# Substitutions in a minibinder against a GIY-YIG domain protein

The target is a bacterial GIY-YIG domain-containing protein.

Target sequence: MFYYTYILRSKKDGKWYTGYTHNLRSRFKAHHRSTSNFYAHCVSKKLWSHNKGLVEATKHRLPFDLIYYEACLNQQDATHREKYLKTYKGKLFLKNRLRSYFTG

Starting binder sequence: MKKENIAVDFNGKGNAFISFIIPKESDIKRDIAYAEDFLRLWERYPGLSAKQILDILERRYSQ

Backbone model:
């Protein structure tokens, strides 16, 4: 079974949200149009229904883009990565990893 | 698919993570399939390095 740690970026405030799921694949079925349609599906219905903590933390910051994810085979590794990516060192790692994506 | 958007990392136990930066026009279904294929090969073939697996997947996904 595959486990995912993911990063969303709010278009409203530009800040990140770090989450965990084992259902990342099912959230993207049938999305074949613009990023907006993918984004709405990702945060509105399936992400909201499966991740109650995400609903609480993100409902006032919509809309979000999915900008990064990690996949692995161990659930504890994924949740450990979720915690790490919320730390200062984790955010520094992400800023360096994502630098070319944003500096363009 | 650009290699700069893909990375493989390891934790202190040697367990692998594959990560993706999501480009604006990415095929998310294909990217997820790529990640899952990497993890399947990593688990099934312990004699293959991460580089060897990535080389296999680049050929498979380049058509």
């Amino acid at each position: 079974m595959f486990y995912y740690t993911y990063i969303l970026r709010s278009k409203k405030d530009g800040k990140w949200y770090t989450g965990y799921t084992h259902n990342l694949r099912s959230r993207f079925k049938a999305h074949h149009r613009s990023t907006s349609n993918f984004y709405a599906h990702c945060v509105s219905k399936k992400l909201w229904s499966h991740n109650k903590g995400l609903v609480e933390a993100t409902k006032h910051r919509l809309p979000f883009d999915l900008i990064y994810y990690e996949a692995c085979l161990n659930q504890q590794d994924a949740t450990h990565r979720e915690k790490y990516l919320k730390t200062y060192k984790g955010k520094l790692f992400l800023k360096n990893r994502l630098r070319s994506y944003f500096t363009g | 698919m650009k290699k700069e958007n893909i990375a493989v990392d390891f934790n202190g136990k040697g367990n692998a993570f594959i990560s993706f930066i999501i480009p604006k026009e990415s095929d998310i279904k294909r990217d997820i399939a790529y990640a899952e294929d990497f993890l399947r090969l990593w688990e099934r073939y312990p004699g293959l390095s991460a580089k060897q697996i990535l080389d296999i997947l680049e050929r498979r996904y380049s058509q």

Every structure and every verdict on binding here is computed, not measured.

## 1. A7E

The starting binder, our initial template, has no reliably modelled position on the target. What does A7E do by putting a negative charge on its first strand?

Predicted affinity stays about level, and the template is kept. The candidate cannot be placed reliably either, so there are no contacts to interpret.

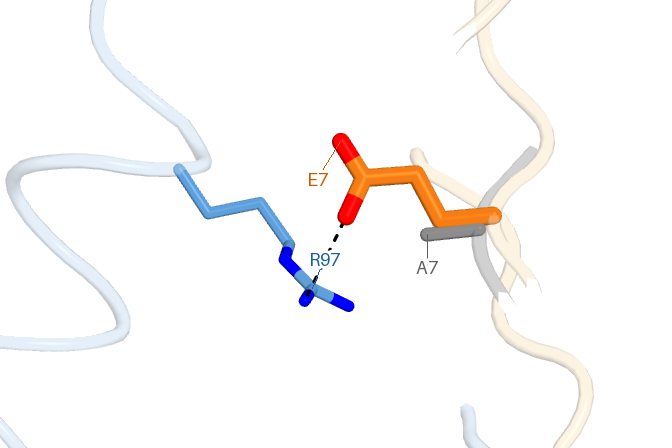
A7E near target R97, with the old side chain gray, the new one orange and the target blue. These views use one predicted model apiece and draw its polar contacts as dashes; only those that persist from model to model count as bonds in the text.

## 2. F20M

Binder F20 lies on the second strand, with no trustworthy contacts to go by. How does F20M, a flexible side chain in place of a rigid ring, compare?

It is a far better predicted binder and becomes the template. M20 rests against target Y69, and their backbones hydrogen-bond as paired strands do. Methionine may fit beside the tyrosine more easily than phenylalanine.

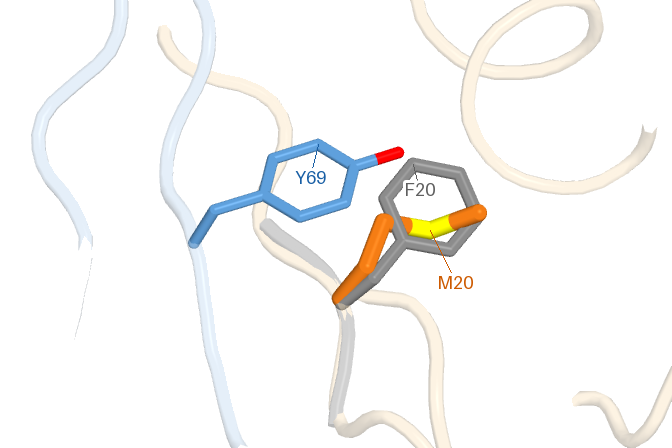
F20M beside target Y69.

## 3. K24R + D27V

In the loop after that strand, binder K24 grazes target Y101 and binder D27 grazes target H32. What comes of K24R + D27V?

Predicted affinity falls steeply, so neither is kept. R24 still only brushes Y101, and V27 has no consistent partner. These contacts explain little; valine may suit the loop poorly, but the two effects cannot be separated.

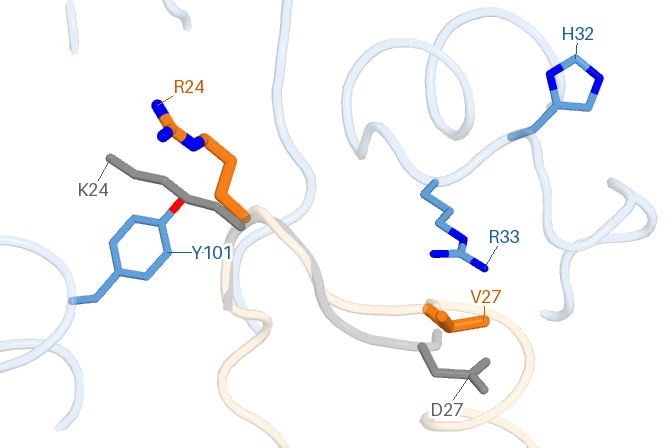
K24R + D27V with target H32, R33 and Y101.

## 4. A7S + A16S

On the binder's strands, A7 lightly touches target R97, while A16 skims target A71 and C72. What if A7S + A16S adds a hydroxyl to each?

By the model, this candidate is far less likely to bind, and it is set aside. It has no reliable position on the target. A hydroxyl could be costly if buried without a partner, though either serine might be responsible.

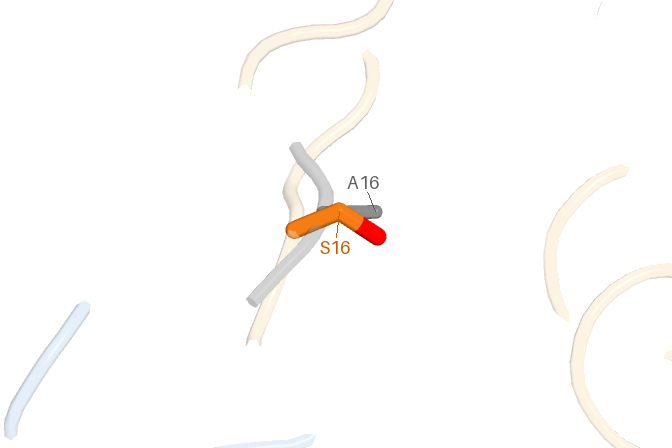
The A16S substitution in close-up.

## 5. E4M

Binder E4, in a loop near the N-terminus, makes glancing contact with target R97. How does E4M, which removes its charge, fare?

It is predicted to diminish binding greatly, and E4 stays. The model can no longer place the binder with confidence. Glutamate may help by attracting the arginine, which requires no close packing.

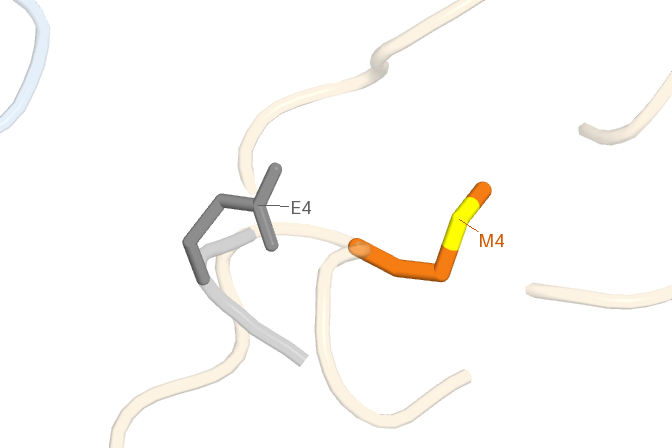
E4M, with the candidate laid onto the template's pose.

## 6. N5D

Next along the loop, binder N5 has a backbone hydrogen bond with target R97. Does N5D, similar in shape but negatively charged, change anything?

The candidate is inferior by the score and is dropped. D5 keeps the hydrogen bond, so the contacts do not explain the decline. An acid near an arginine is no guarantee of a gain.

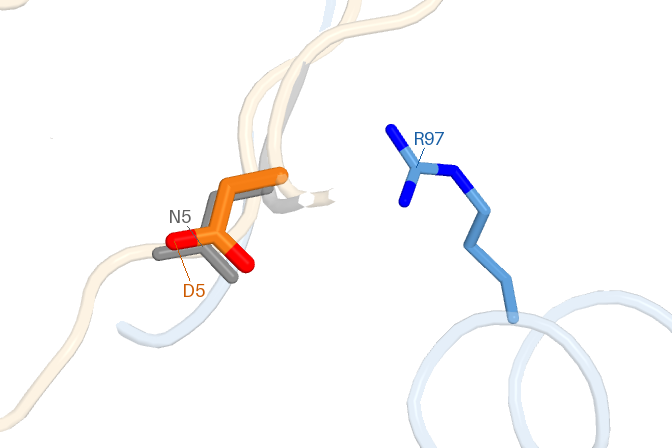
N5D beside target R97.

## 7. I6M

On the first strand, binder I6 only just reaches target R97. What follows when I6M swaps one hydrophobic side chain for another?

Predicted affinity falls sharply, leaving the template unchanged. No dependable bound arrangement emerges. Isoleucine branches close to the backbone and favors strands, so it may matter mainly for supporting the binder's fold.

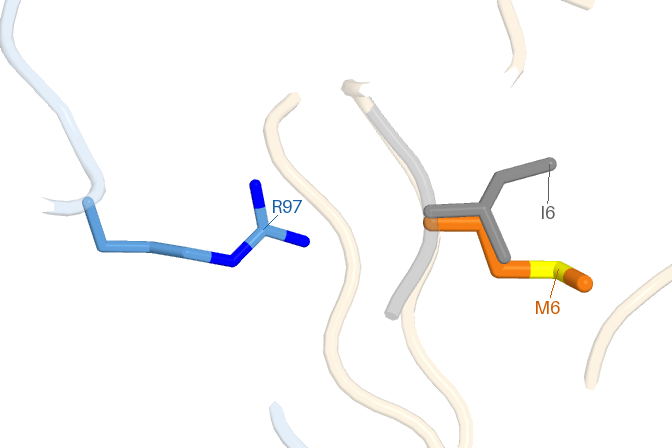
I6M near target R97.

## 8. K29P + A33D

Binder K29 and A33, on the first helix, both brush target R25. What is the effect of K29P + A33D?

The pair is predicted to boost binding and joins the template. P29 has a backbone hydrogen bond with R25, and D33 forms a salt bridge to it. Elsewhere, binder P23 settles against target Y101, and binder I28 against target L66. Trading positive charge for negative near the arginine plausibly helps, and proline is often tolerated early in a helix, but neither substitution can be credited alone.

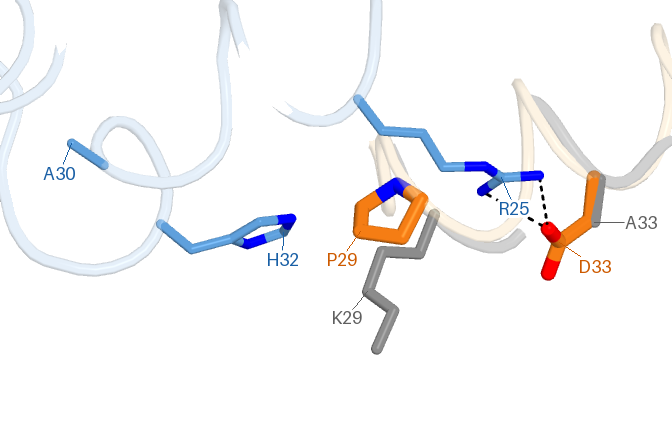
K29P + A33D with target R25, A30 and H32.

## 9. M20F + I21V

On the second strand, binder M20 pairs with target Y69, and binder I21 nestles against target R97, L98 and Y101. Where does M20F + I21V lead?

It gives a far poorer predicted binder, which is discarded. Both positions keep their partners, and binder S19 gains a backbone hydrogen bond with R97, but binder P23 loses its packing against Y101. Phenylalanine's earlier showing makes it a suspect, though the smaller valine may also fill its site less well.

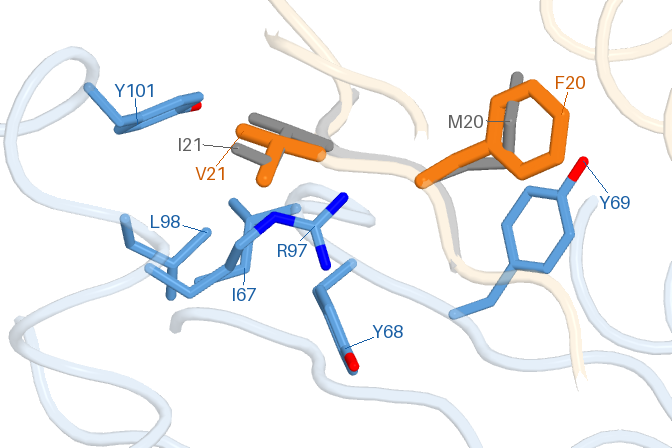
M20F + I21V among target I67, Y68, Y69, R97, L98 and Y101.

## 10. F17L + E43L

Binder F17, on the second strand, lies against target E70 and R81, while binder E43, on the first helix, meets target L73. What happens with F17L + E43L?

Predicted affinity falls, and the template stands. Both leucines retain those partners, and L17 adds target C72, but binder P23 slips off target Y101. Losing the broad aromatic face may be the cost, although E43L could contribute too.

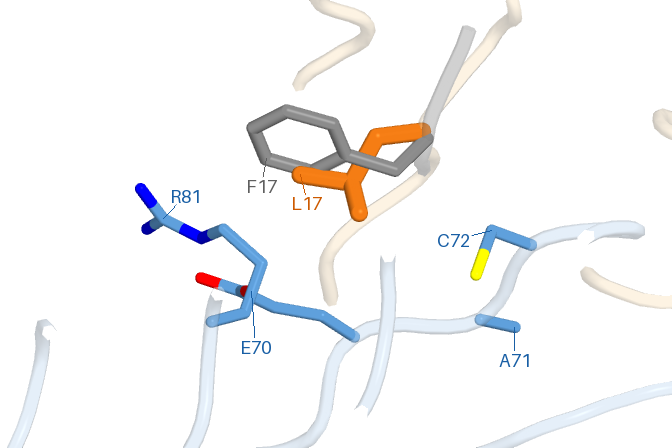
F17L with target E70, A71, C72 and R81.

## 11. A35L

From the first helix, binder A35 presses against target Y69. What does the extra bulk of A35L do there?

The model finds this candidate much less likely to bind, so alanine remains. L35 reaches target A71 as well as Y69, while binder P23 loses its hold on target Y101. The larger side chain may nudge the binder out of its seat.

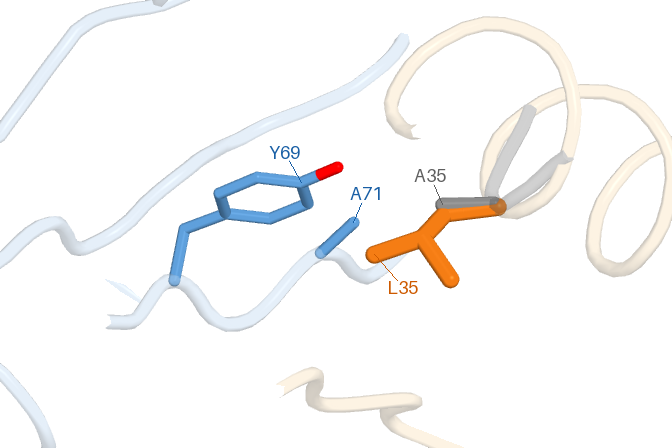
A35L with target Y69 and A71, the template laid onto the candidate's pose.

## 12. E4Q

Binder E4 still grazes target R97 from its loop. How does E4Q, neutral but polar and similar in size, perform?

It is a poorer predicted binder and is not adopted. Q4 has no lasting target contact. Binder N5 loses its hydrogen bond with R97, binder D9 gains a salt bridge to that arginine, and binder F17 shifts from target E70 to C72 and D77. Together with E4M, this suggests the charge at position 4 matters.

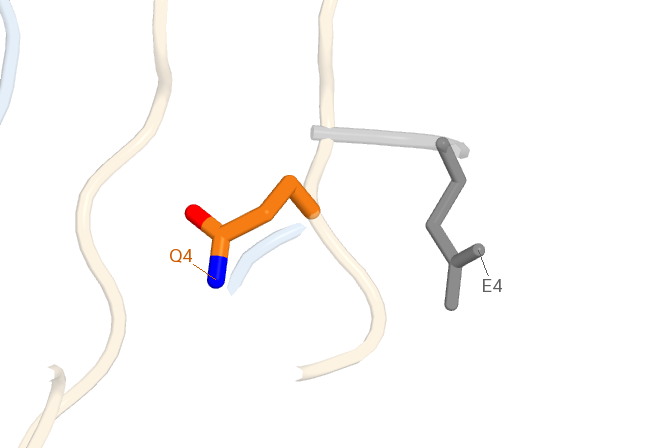
E4Q, with the template laid onto the candidate's pose.

## 13. D55E

Binder D55, on the second helix, has no consistent contact with the target. Does lengthening it by one carbon with D55E matter?

Predicted affinity is essentially unchanged, and the template keeps D55. E55 finds no regular partner either, which probably explains the indifference.

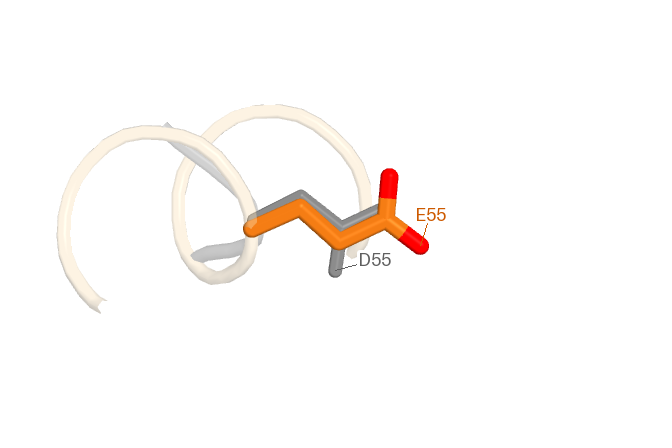
The D55E substitution in close-up.

## 14. A16W

Binder A16 makes only faint contact with target A71 and C72 from the second strand. What does A16W bring with its large ring system?

The candidate is far inferior by the score and goes no further. W16 merely skims C72. Binder W42 now leans on target L73, but binder P23 gives up its packing against target Y101. Tryptophan may shift the binder without adding useful contact of its own.

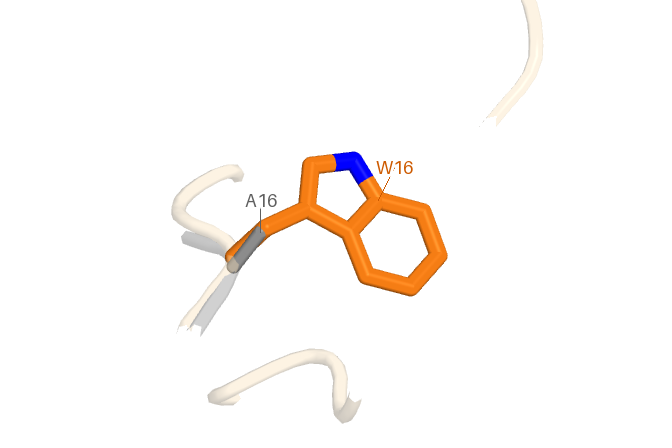
The A16W substitution in close-up.

## 15. M20R

Binder M20 engages target Y69 through both backbone and side chain. What results from M20R, which keeps this strand residue flexible but makes it positive?

The substitution is predicted to diminish binding, so methionine is retained. R20 preserves both interactions, yet binder N5 loses its hydrogen bond with target R97, and binder F17 moves from target E70 to C72 and D77. Given phenylalanine's result too, the site seems to prefer a side chain that is both flexible and uncharged.

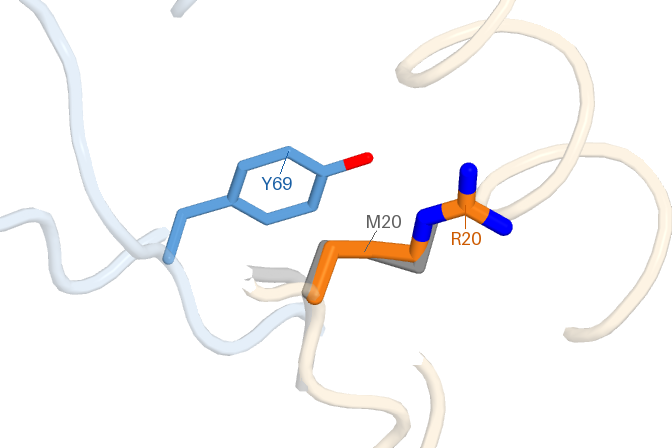
M20R beside target Y69.

## 16. D31T

On the first helix, binder D31 has a backbone hydrogen bond with target Y69. What changes when D31T replaces the acid with a neutral, hydroxyl-bearing side chain?

Predicted affinity rises, and the candidate becomes the template. T31 keeps the backbone bond and adds a further hydrogen bond to Y69. This may outweigh the losses elsewhere: binder S19's hydrogen bond to target R97 and binder A35's packing against Y69.

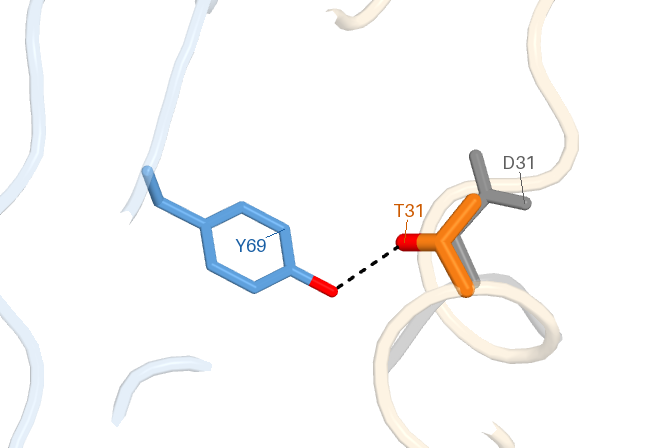
D31T beside target Y69.

## What the predictions favor

The best design of the series carries F20M + K29P + D31T + A33D. It is a far better predicted binder than the start, with a confidently modelled interface.

Its sequence: MKKENIAVDFNGKGNAFISMIIPKESDIPRTIDYAEDFLRLWERYPGLSAKQILDILERRYSQ

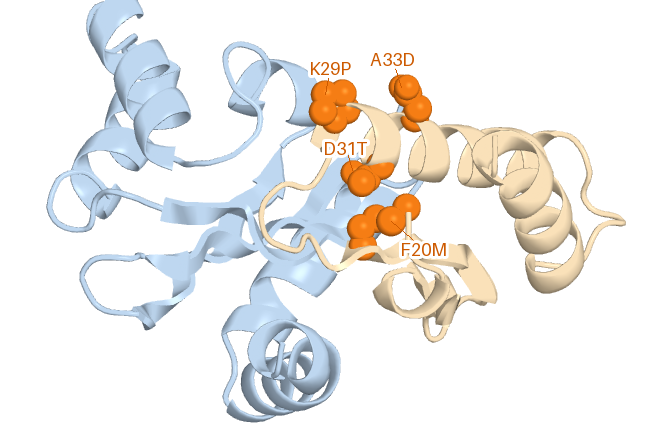
The whole complex, with the target pale blue, the binder pale orange and side chains that differ from the start as orange spheres.

The predictions favor a binder strand paired along the target's own, with the backbones of binder I18, M20 and I22 bonded to target A71, Y69 and I67. Target Y69 is central: beside it, methionine outperforms phenylalanine and arginine at binder position 20, and threonine outperforms aspartate at 31. Hydrophobic side chains flank this pairing, with binder F17 against target E70 and R81, and binder I21 and P23 against target Y101. Binder I32 and L39 add packing from the helix.

Around this core, the favored design matches charges. Binder D33 and E36 meet target R25, binder E25 meets target R33, and binder K13 meets target D77. Near target R97, the predictions prefer binder E4, N5 and I6 to every replacement tried.

They disfavor neutralizing binder position 4, making position 5 acidic, and adding bulk at 16 or 35. Several poorer candidates gain a contact while losing binder P23's packing against target Y101, so the predictions favor side chains that preserve the fit of the whole interface.